The target is RelE, the toxin of a bacterial toxin-antitoxin addiction module. The site is a patch of strands with adjoining loops and a short stretch of helix, where hydrophobic side chains lie among positively charged ones.

Target sequence: MNVIKKKKLDGYATQHTDAAEQLTSWRKLFEKSDFSDIHAIRAALPTADFADPYTVFNIKGNNYRLITIIHYRPQRVYIKEFFTHAEYDQWNRKRSKRK

Starting binder, a helical miniprotein of 91 residues: MSGSNRAKVIKYLKKIIAVVRRAKNGEISVDEMFKELNPIVDLIDELDEQGETEVSDKLDDIYPDSYNVWAHTGSVALFLEKLEKHLKELQ

Folding the sequences together gives this model.
């Protein structure tokens, strides 16, 4: 898949050095893979979660969440946000209330 | 966002809208629409690598938001409507 805004991942790795190796592994996995849907992603990454319109990945166990948008037909992955678990919970709660 | 950056966002957004409108009008298929859209979206990603990060980030908010309407509904008309709403908000 084509990973859009890869530069964002470099910034996250610099800000969160304990996550840097797993962010690189995540990027390499997606660049080398042609996932057709969320089920294909979950076969490789069982903890991947869909929270419409986002696909959310655990990085460094439960420590971090990588927030993406995935367009399967053109094979594109947009890097959107990178949160601690607590930041993700707060962000997700605010999203639900704004609706 | 500066007026110069706003004008650049509008330029790329109008290119995307023109392709989607042709599909809505039956001039091209949905498959042909995405074949024409893909190089435009690739250029948007290249803008970030060239230092045009504000323009690229704004388009990466607009286009995925609008694409998700199509992905959810299968409707080119609703895809176009969402894109046009974003354009109106910029103008």
């Amino acid at each position: 898949m084509n990973v859009i805004k890869k530069k964002k991942l470099d910034g996250y790795a610099t800000q969160h050095t304990d996550a840097a190796e797993q962010l690189t592994s995540w990027r390499k996995l997606f660049e080398k893979s042609d996932f057709s849907d969320i089920h294909a992603i979950r076969a490789a990454l069982p903890t991947a979660d869909f929270a419409d319109p986002y696909t959310v990945f655990n990085i460094k166990g439960n420590n971090y969440r990588l927030i993406t948008i995935i367009h399967y037909r053109p094979q594109r992955v947009y890097i959107k946000e990178f949160f601690t678990h607590a930041e993700y919970d707060q962000w997700n709660r605010k999203r639900s209330k704004r609706k | 966002m500066s007026g110069s950056n706003r004008a650049k966002v509008i330029k790329y957004l109008k290119k995307i809208i023109a392709v989607v409108r042709r599909a809505k009008n039956g001039e091209i298929s949905v498959d042909e629409m995405f074949k024409e859209l893909n190089p435009i979206v690739d250029l948007i990603d290249e803008l970030d690598e060239q230092g045009e990060t504000e323009v690229s980030d704004k388009l990466d908010d607009i286009y995925p938001d609008s694409y998700n309407v199509w992905a959810h509904t299968g409707s080119v008309a609703l895809f176009l409507e969402k894109l046009e709403k974003h354009l109106k908000e910029l103008q």

Initially, the binder's second and third helices face the site. Binder aspartates pair with target K5, R73, R76 and K80, while binder P64, Y67 and N68 gather around target H71. All structures and outcomes here are computed rather than measured, so real binding may differ. Each variant is made from, and compared with, the baseline, meaning the best design so far.

## Variant 1

Problem: How does the binder fare with D to N at position 60 and S to L at position 66, both in helix 3?

Solution: It is predicted to bind far better and becomes the baseline. Binder D60 forms a salt bridge with target K5 and touches Y78. Neutral N60 instead rests against K5 and hydrogen-bonds to the backbone of target I79, keeping a backbone hydrogen bond to K80. An amide can donate a hydrogen bond where a carboxylate cannot, which may explain the gain. Binder V41 and I44 also settle onto target I4, while contacts with target R73 disappear. L66 makes no lasting contact, but neither mutation is tested alone.

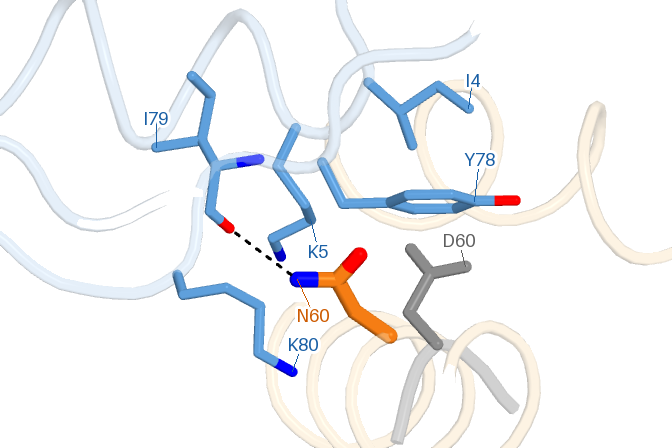
D to N at position 60 near target K5, I79 and K80, with the old side chain gray, the new one orange and target residues blue. Dashes in these pictures mark polar contacts in a single prediction; the text counts only contacts that most of the models share.

## Variant 2

Problem: What follows from N to F at position 60 with P to H at position 64?

Solution: The pair is predicted to weaken binding. F60 trades the asparagine's hydrogen bonds for packing on target I69 and Y78, while H64 leaves Y78 and hydrogen-bonds to target H71. The binder shifts, regaining target R73 but lifting V41 and I44 off target I4.

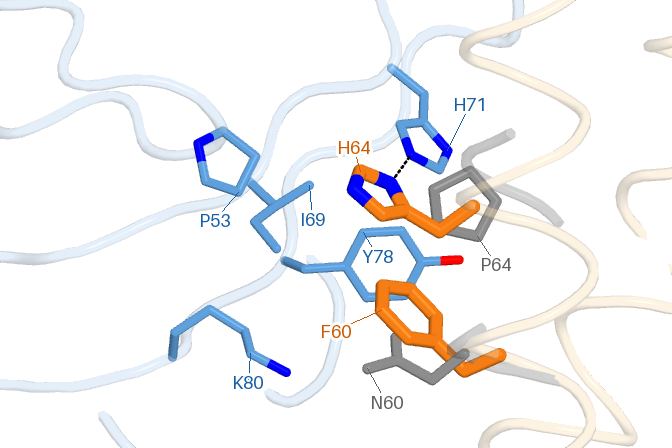
N to F at position 60 and P to H at position 64 near target I69, H71 and Y78, with the old binder overlaid on the new pose.

## Variant 3

Problem: What does N to F at position 60 do alone?

Solution: The variant is expected to be a far weaker binder, and it has no reliable placement on the target. Phenylalanine cannot supply the side-chain hydrogen bond to target I79, a plausible cause.

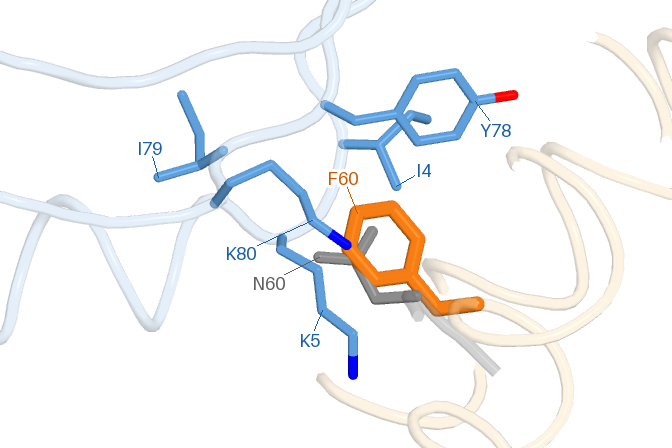
N to F at position 60, beside target K5, Y78 and I79.

## Variant 4

Problem: How about V to W at position 41, in helix 2, with N to Y at position 68, in helix 3?

Solution: This variant greatly underperforms in silico. W41 keeps target R76 and hydrogen-bonds to Y78, but loses valine's contact with I4. Y68 abandons target H71 for a hydrogen bond to D52 and packing on P53. The large rings apparently fail to replace what the smaller side chains provide.

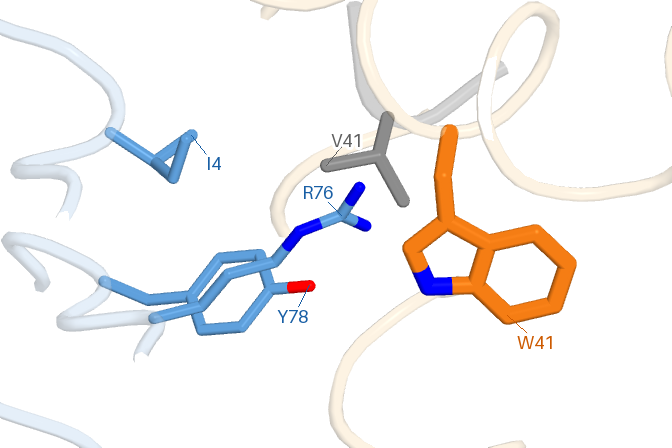
V to W at position 41, with target I4, R76 and Y78.

## Variant 5

Problem: What happens with I to V at position 44, in helix 2, and N to F at position 60?

Solution: Predicted binding is much worse, and the binder's position becomes uncertain. Valine shortens a side chain that lies against target I4 and K5, but F60 is damaging enough alone to obscure its effect.

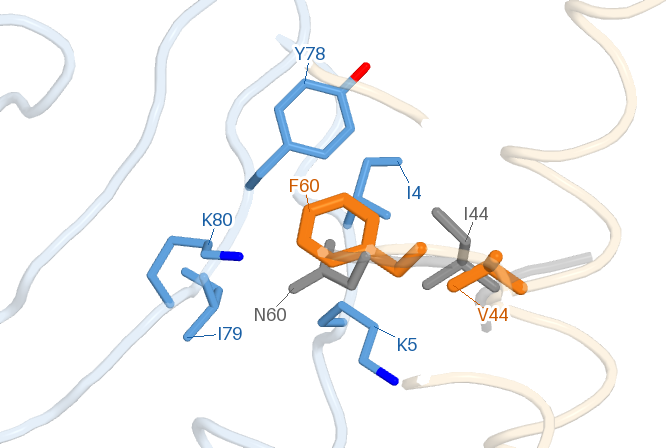
I to V at position 44 and N to F at position 60, near target I4, K5 and I79.

## Variant 6

Problem: How does N to I at position 60 compare with the baseline?

Solution: It is predicted to weaken binding sharply, leaving no dependable docking. Isoleucine is closer to asparagine in size than phenylalanine is, so losing the hydrogen bond to target I79 seems a better explanation than bulk alone.

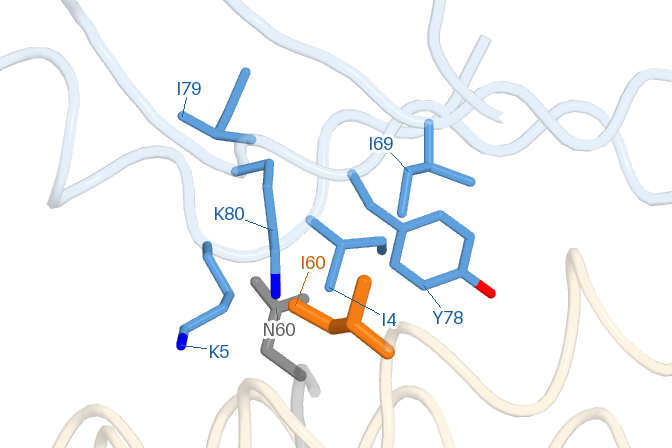
N to I at position 60, among target K5, I69, Y78 and I79.

## Variant 7

Problem: What comes of I to S at position 44 with N to M at position 60?

Solution: A much weaker binder is expected, with no trustworthy arrangement of the complex. Serine offers little hydrophobic surface to target I4, and methionine lacks the amide that reaches target I79. Either could be responsible.

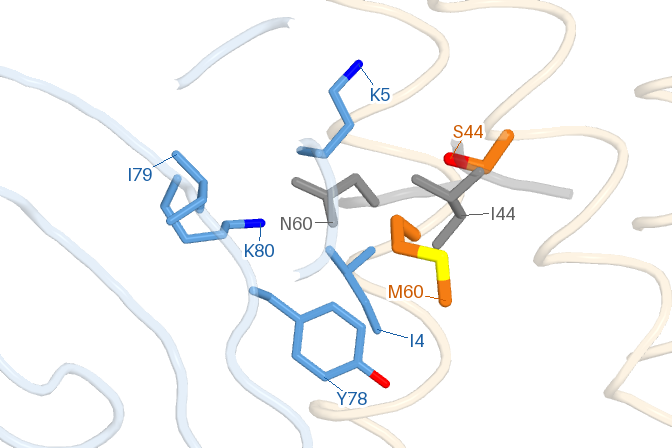
I to S at position 44 and N to M at position 60 near target I4, K5 and I79, with the variant overlaid on the earlier pose.

## Variant 8

Problem: What if I to V at position 44 accompanies S to D at position 56, in helix 3?

Solution: The variant is predicted to bind far worse and cannot be placed with confidence. In the baseline, I44 touches target K5 and S56 hydrogen-bonds to it. Aspartate might seem suited to lysine, but it could crowd the binder's nearby negative charges. Its effect cannot be separated from valine's.

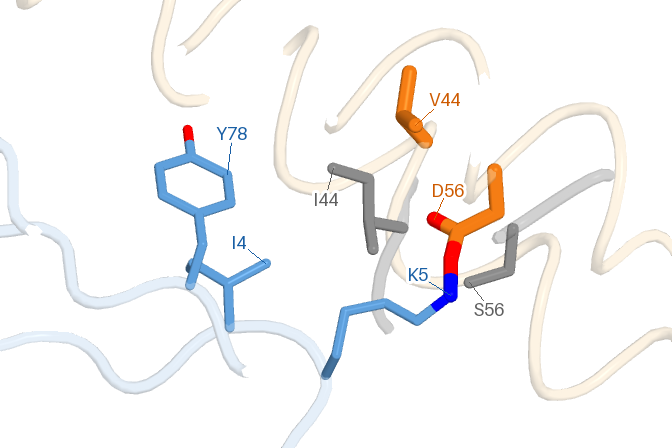
I to V at position 44 and S to D at position 56, beside target I4 and K5.

## Variant 9

Problem: What is the effect of S to F at position 4, in helix 1?

Solution: It is predicted to strengthen binding greatly and joins the baseline. Neither side chain makes steady contact with the target. Elsewhere, binder V41 exchanges target I4 for Y78, and binder P64 gains a backbone hydrogen bond to target H71. The effect is presumably indirect, and the contacts do not clearly explain it.

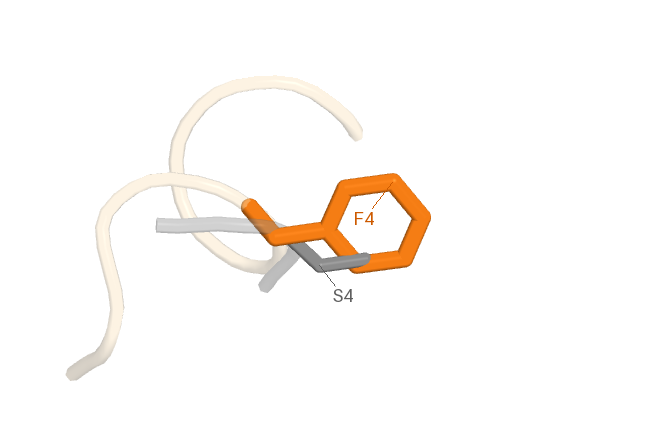
S to F at position 4, with no target residue close enough to draw.

## Variant 10

Problem: How do I to V at position 44 and N to W at position 60 fare?

Solution: Together they underperform by a wide margin in silico, with no settled binding mode. The bulky indole probably cannot reproduce asparagine's bond to the target I79 backbone, and valine may loosen packing on target I4 and K5.

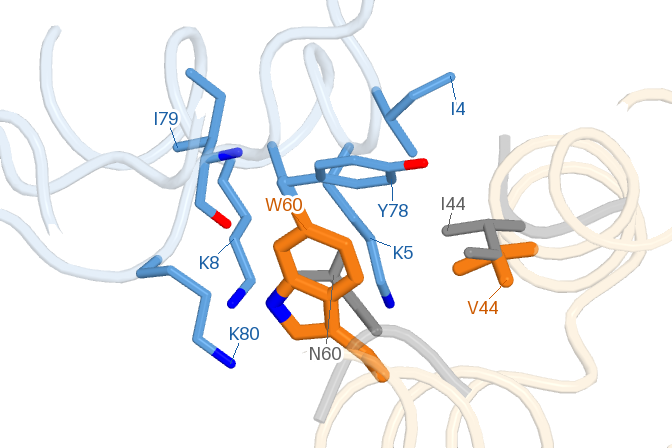
I to V at position 44 and N to W at position 60, near target I4, K5 and I79.

## Variant 11

Problem: What about D to E at position 45, in helix 2, with P to Q at position 64?

Solution: Binding is predicted to be far weaker. D45 hydrogen-bonds to the backbone of target K5 and K6 and pairs with the charge of K6, whereas the longer E45 forms a salt bridge with K5. Q64 keeps target Y78 but loses I69. The binder shifts and I44 loses its packing, suggesting that preserving charge is not enough to preserve the fit.

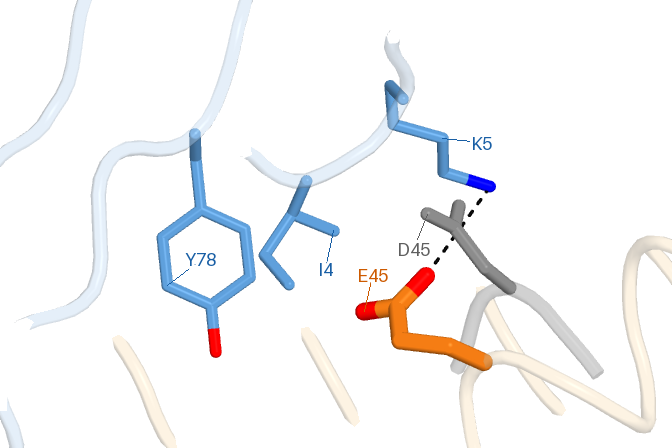
D to E at position 45 near target I4 and K5, with the old binder overlaid on the new pose.

## Variant 12

Problem: What do D to E at position 57 and Y to K at position 67 do in helix 3?

Solution: They are predicted to weaken binding substantially. E57 retains the salt bridge to target K5 and adds one to K8. However, K67 loses tyrosine's contact with target P74, and binder N68 no longer hydrogen-bonds to target H71. Losing the aromatic ring may outweigh the added charge pair.

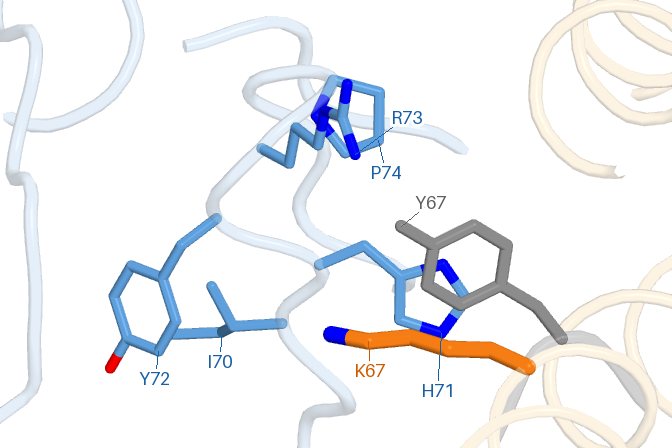
Y to K at position 67, beside target H71 and P74.

## Variant 13

Problem: What results from H to R at position 72, in helix 3, and F to M at position 79, in helix 4?

Solution: The variant outperforms the baseline in silico, and both mutations carry forward. H72 only grazes target D52, whereas the longer, positive R72 forms a salt bridge with it. Binder V41 also regains target I4. The bridge is a plausible cause, though M79, without a steady target contact, could contribute indirectly.

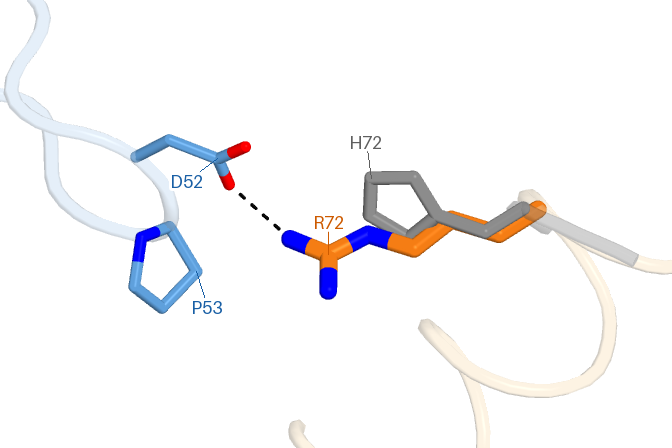
H to R at position 72, with target D52 and P53.

## Variant 14

Problem: How does this baseline respond to N to F at position 60 with E to L at position 89, in helix 4?

Solution: The result is expected to be a far weaker binder. F60 nestles against target I4, K5, Y78, I79 and K80 but makes none of asparagine's hydrogen bonds, and binder D45 loses its bond to the target K6 backbone. Position 89 stays off the interface. Broad packing appears a poor substitute for these polar contacts.

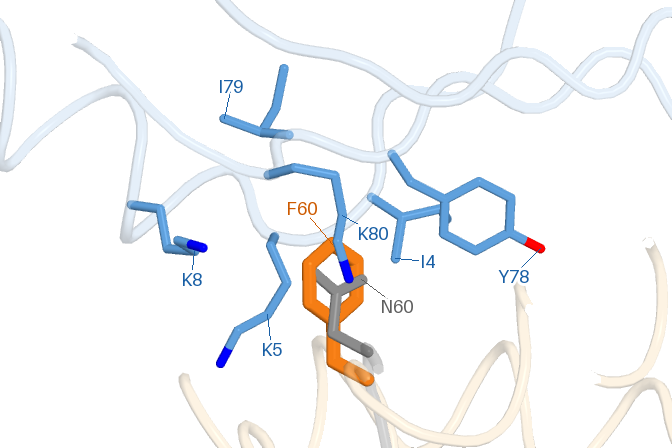
N to F at position 60, among target I4, K5, Y78, I79 and K80.

## Variant 15

Problem: What happens with E to L at position 49, in helix 2, and D to Q at position 65, in helix 3?

Solution: The variant is predicted to bind much worse, and its docking is unresolved. E49 only brushes target K7 and D65 has no regular partner, so direct contacts do not explain this. Reduced attraction to the positive site is one possibility.

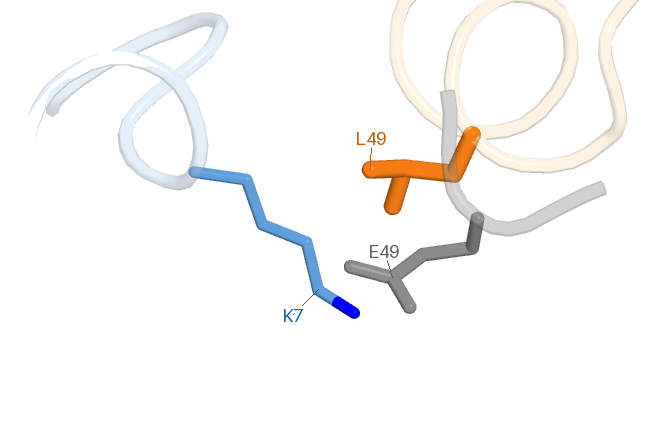
E to L at position 49, near target K7.

## Variant 16

Problem: And with E to R at position 49 and D to E at position 65?

Solution: Predicted binding is about the same, and the baseline stays. R49 still only skims target K7, and E65 makes no persistent contact. Position 49 therefore need not be acidic, which argues against net charge alone explaining the previous result.

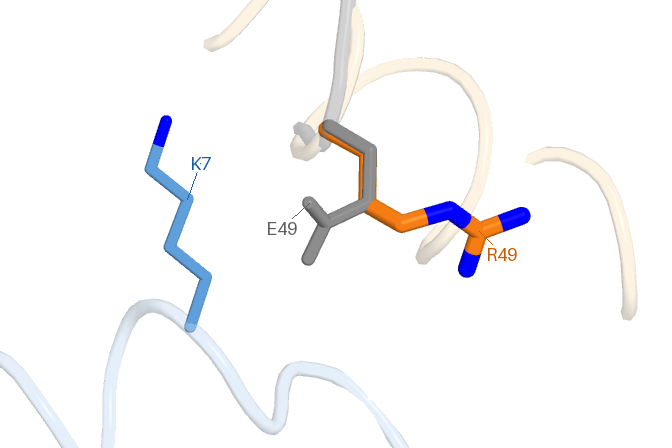
E to R at position 49, near target K7.

## Variant 17

Problem: What is the effect of P to Q at position 64 with N to L at position 68?

Solution: The variant underperforms severely in silico, with no credible placement. Glutamine replaces a compact ring resting on target I69 and Y78, and leucine cannot make asparagine's side-chain hydrogen bond to target H71. Both losses may matter.

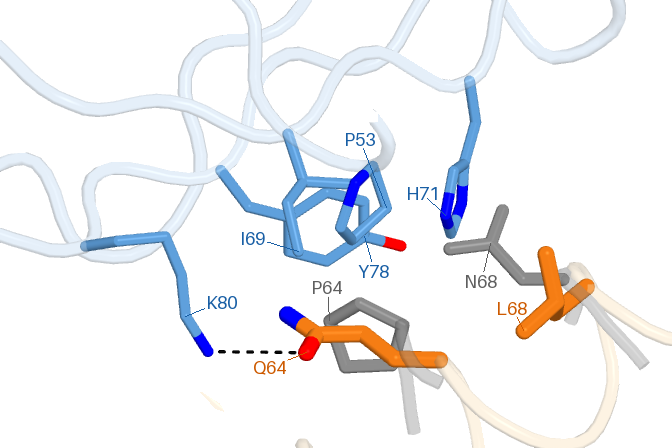
P to Q at position 64 and N to L at position 68, with target I69, H71 and Y78.

## Variant 18

Problem: How does P to I at position 64 fare alongside N to L at position 68?

Solution: The pair is predicted to weaken binding greatly. I64 packs against target I69, H71 and Y78, but L68 loses hold of the target, and binder N60 loses its hydrogen bonds to target I79 and K80. New contacts from binder D31 to target R73 and binder Y63 to target Y78 apparently do not compensate.

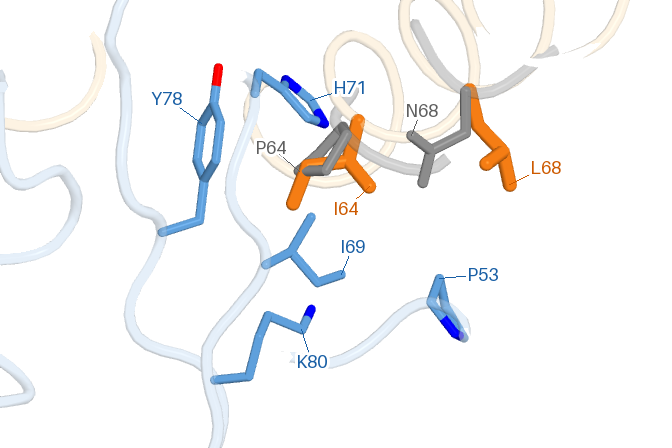
P to I at position 64 and N to L at position 68, with target I69, H71 and Y78.

## What the predictions favor

The best design is variant 13, predicted to bind far better than the start. It carries S to F at position 4, D to N at position 60, S to L at position 66, H to R at position 72 and F to M at position 79.

Final sequence: MSGFNRAKVIKYLKKIIAVVRRAKNGEISVDEMFKELNPIVDLIDELDEQGETEVSDKLNDIYPDLYNVWARTGSVALMLEKLEKHLKELQ

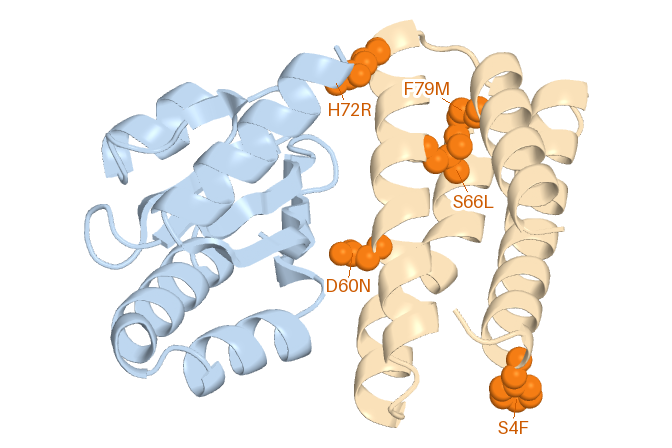
The final complex, with the target pale blue, the binder pale orange and side chains that differ from the start as orange spheres.

The predictions favor a small amide at binder position 60, bonding to the target I79 backbone. Around it, they favor acidic and polar partners for the target's lysines: binder D45 for K6 and the adjacent backbone, binder D48, S56 and D57 for K5, and binder D61 for K80.

Hydrophobic binder V41 and I44 cover target I4, and compact binder P64 sits on target I69 and Y78. An aromatic Y67 and a hydrogen-bonding N68 on the binder meet target H71. Binder N38 bonds to target R76, and positive binder R72 pairs with target D52. Support for most of these preferences comes from contacts or paired mutations, whereas binder F4 helps on its own, for unclear reasons.

The predictions argue against hydrophobic replacements at position 60, and against combinations that shrink I44, lengthen D45 or replace P64, Y67 or N68. On this target, extra packing or a new salt bridge is not expected to pay when it costs the existing hydrogen bonds.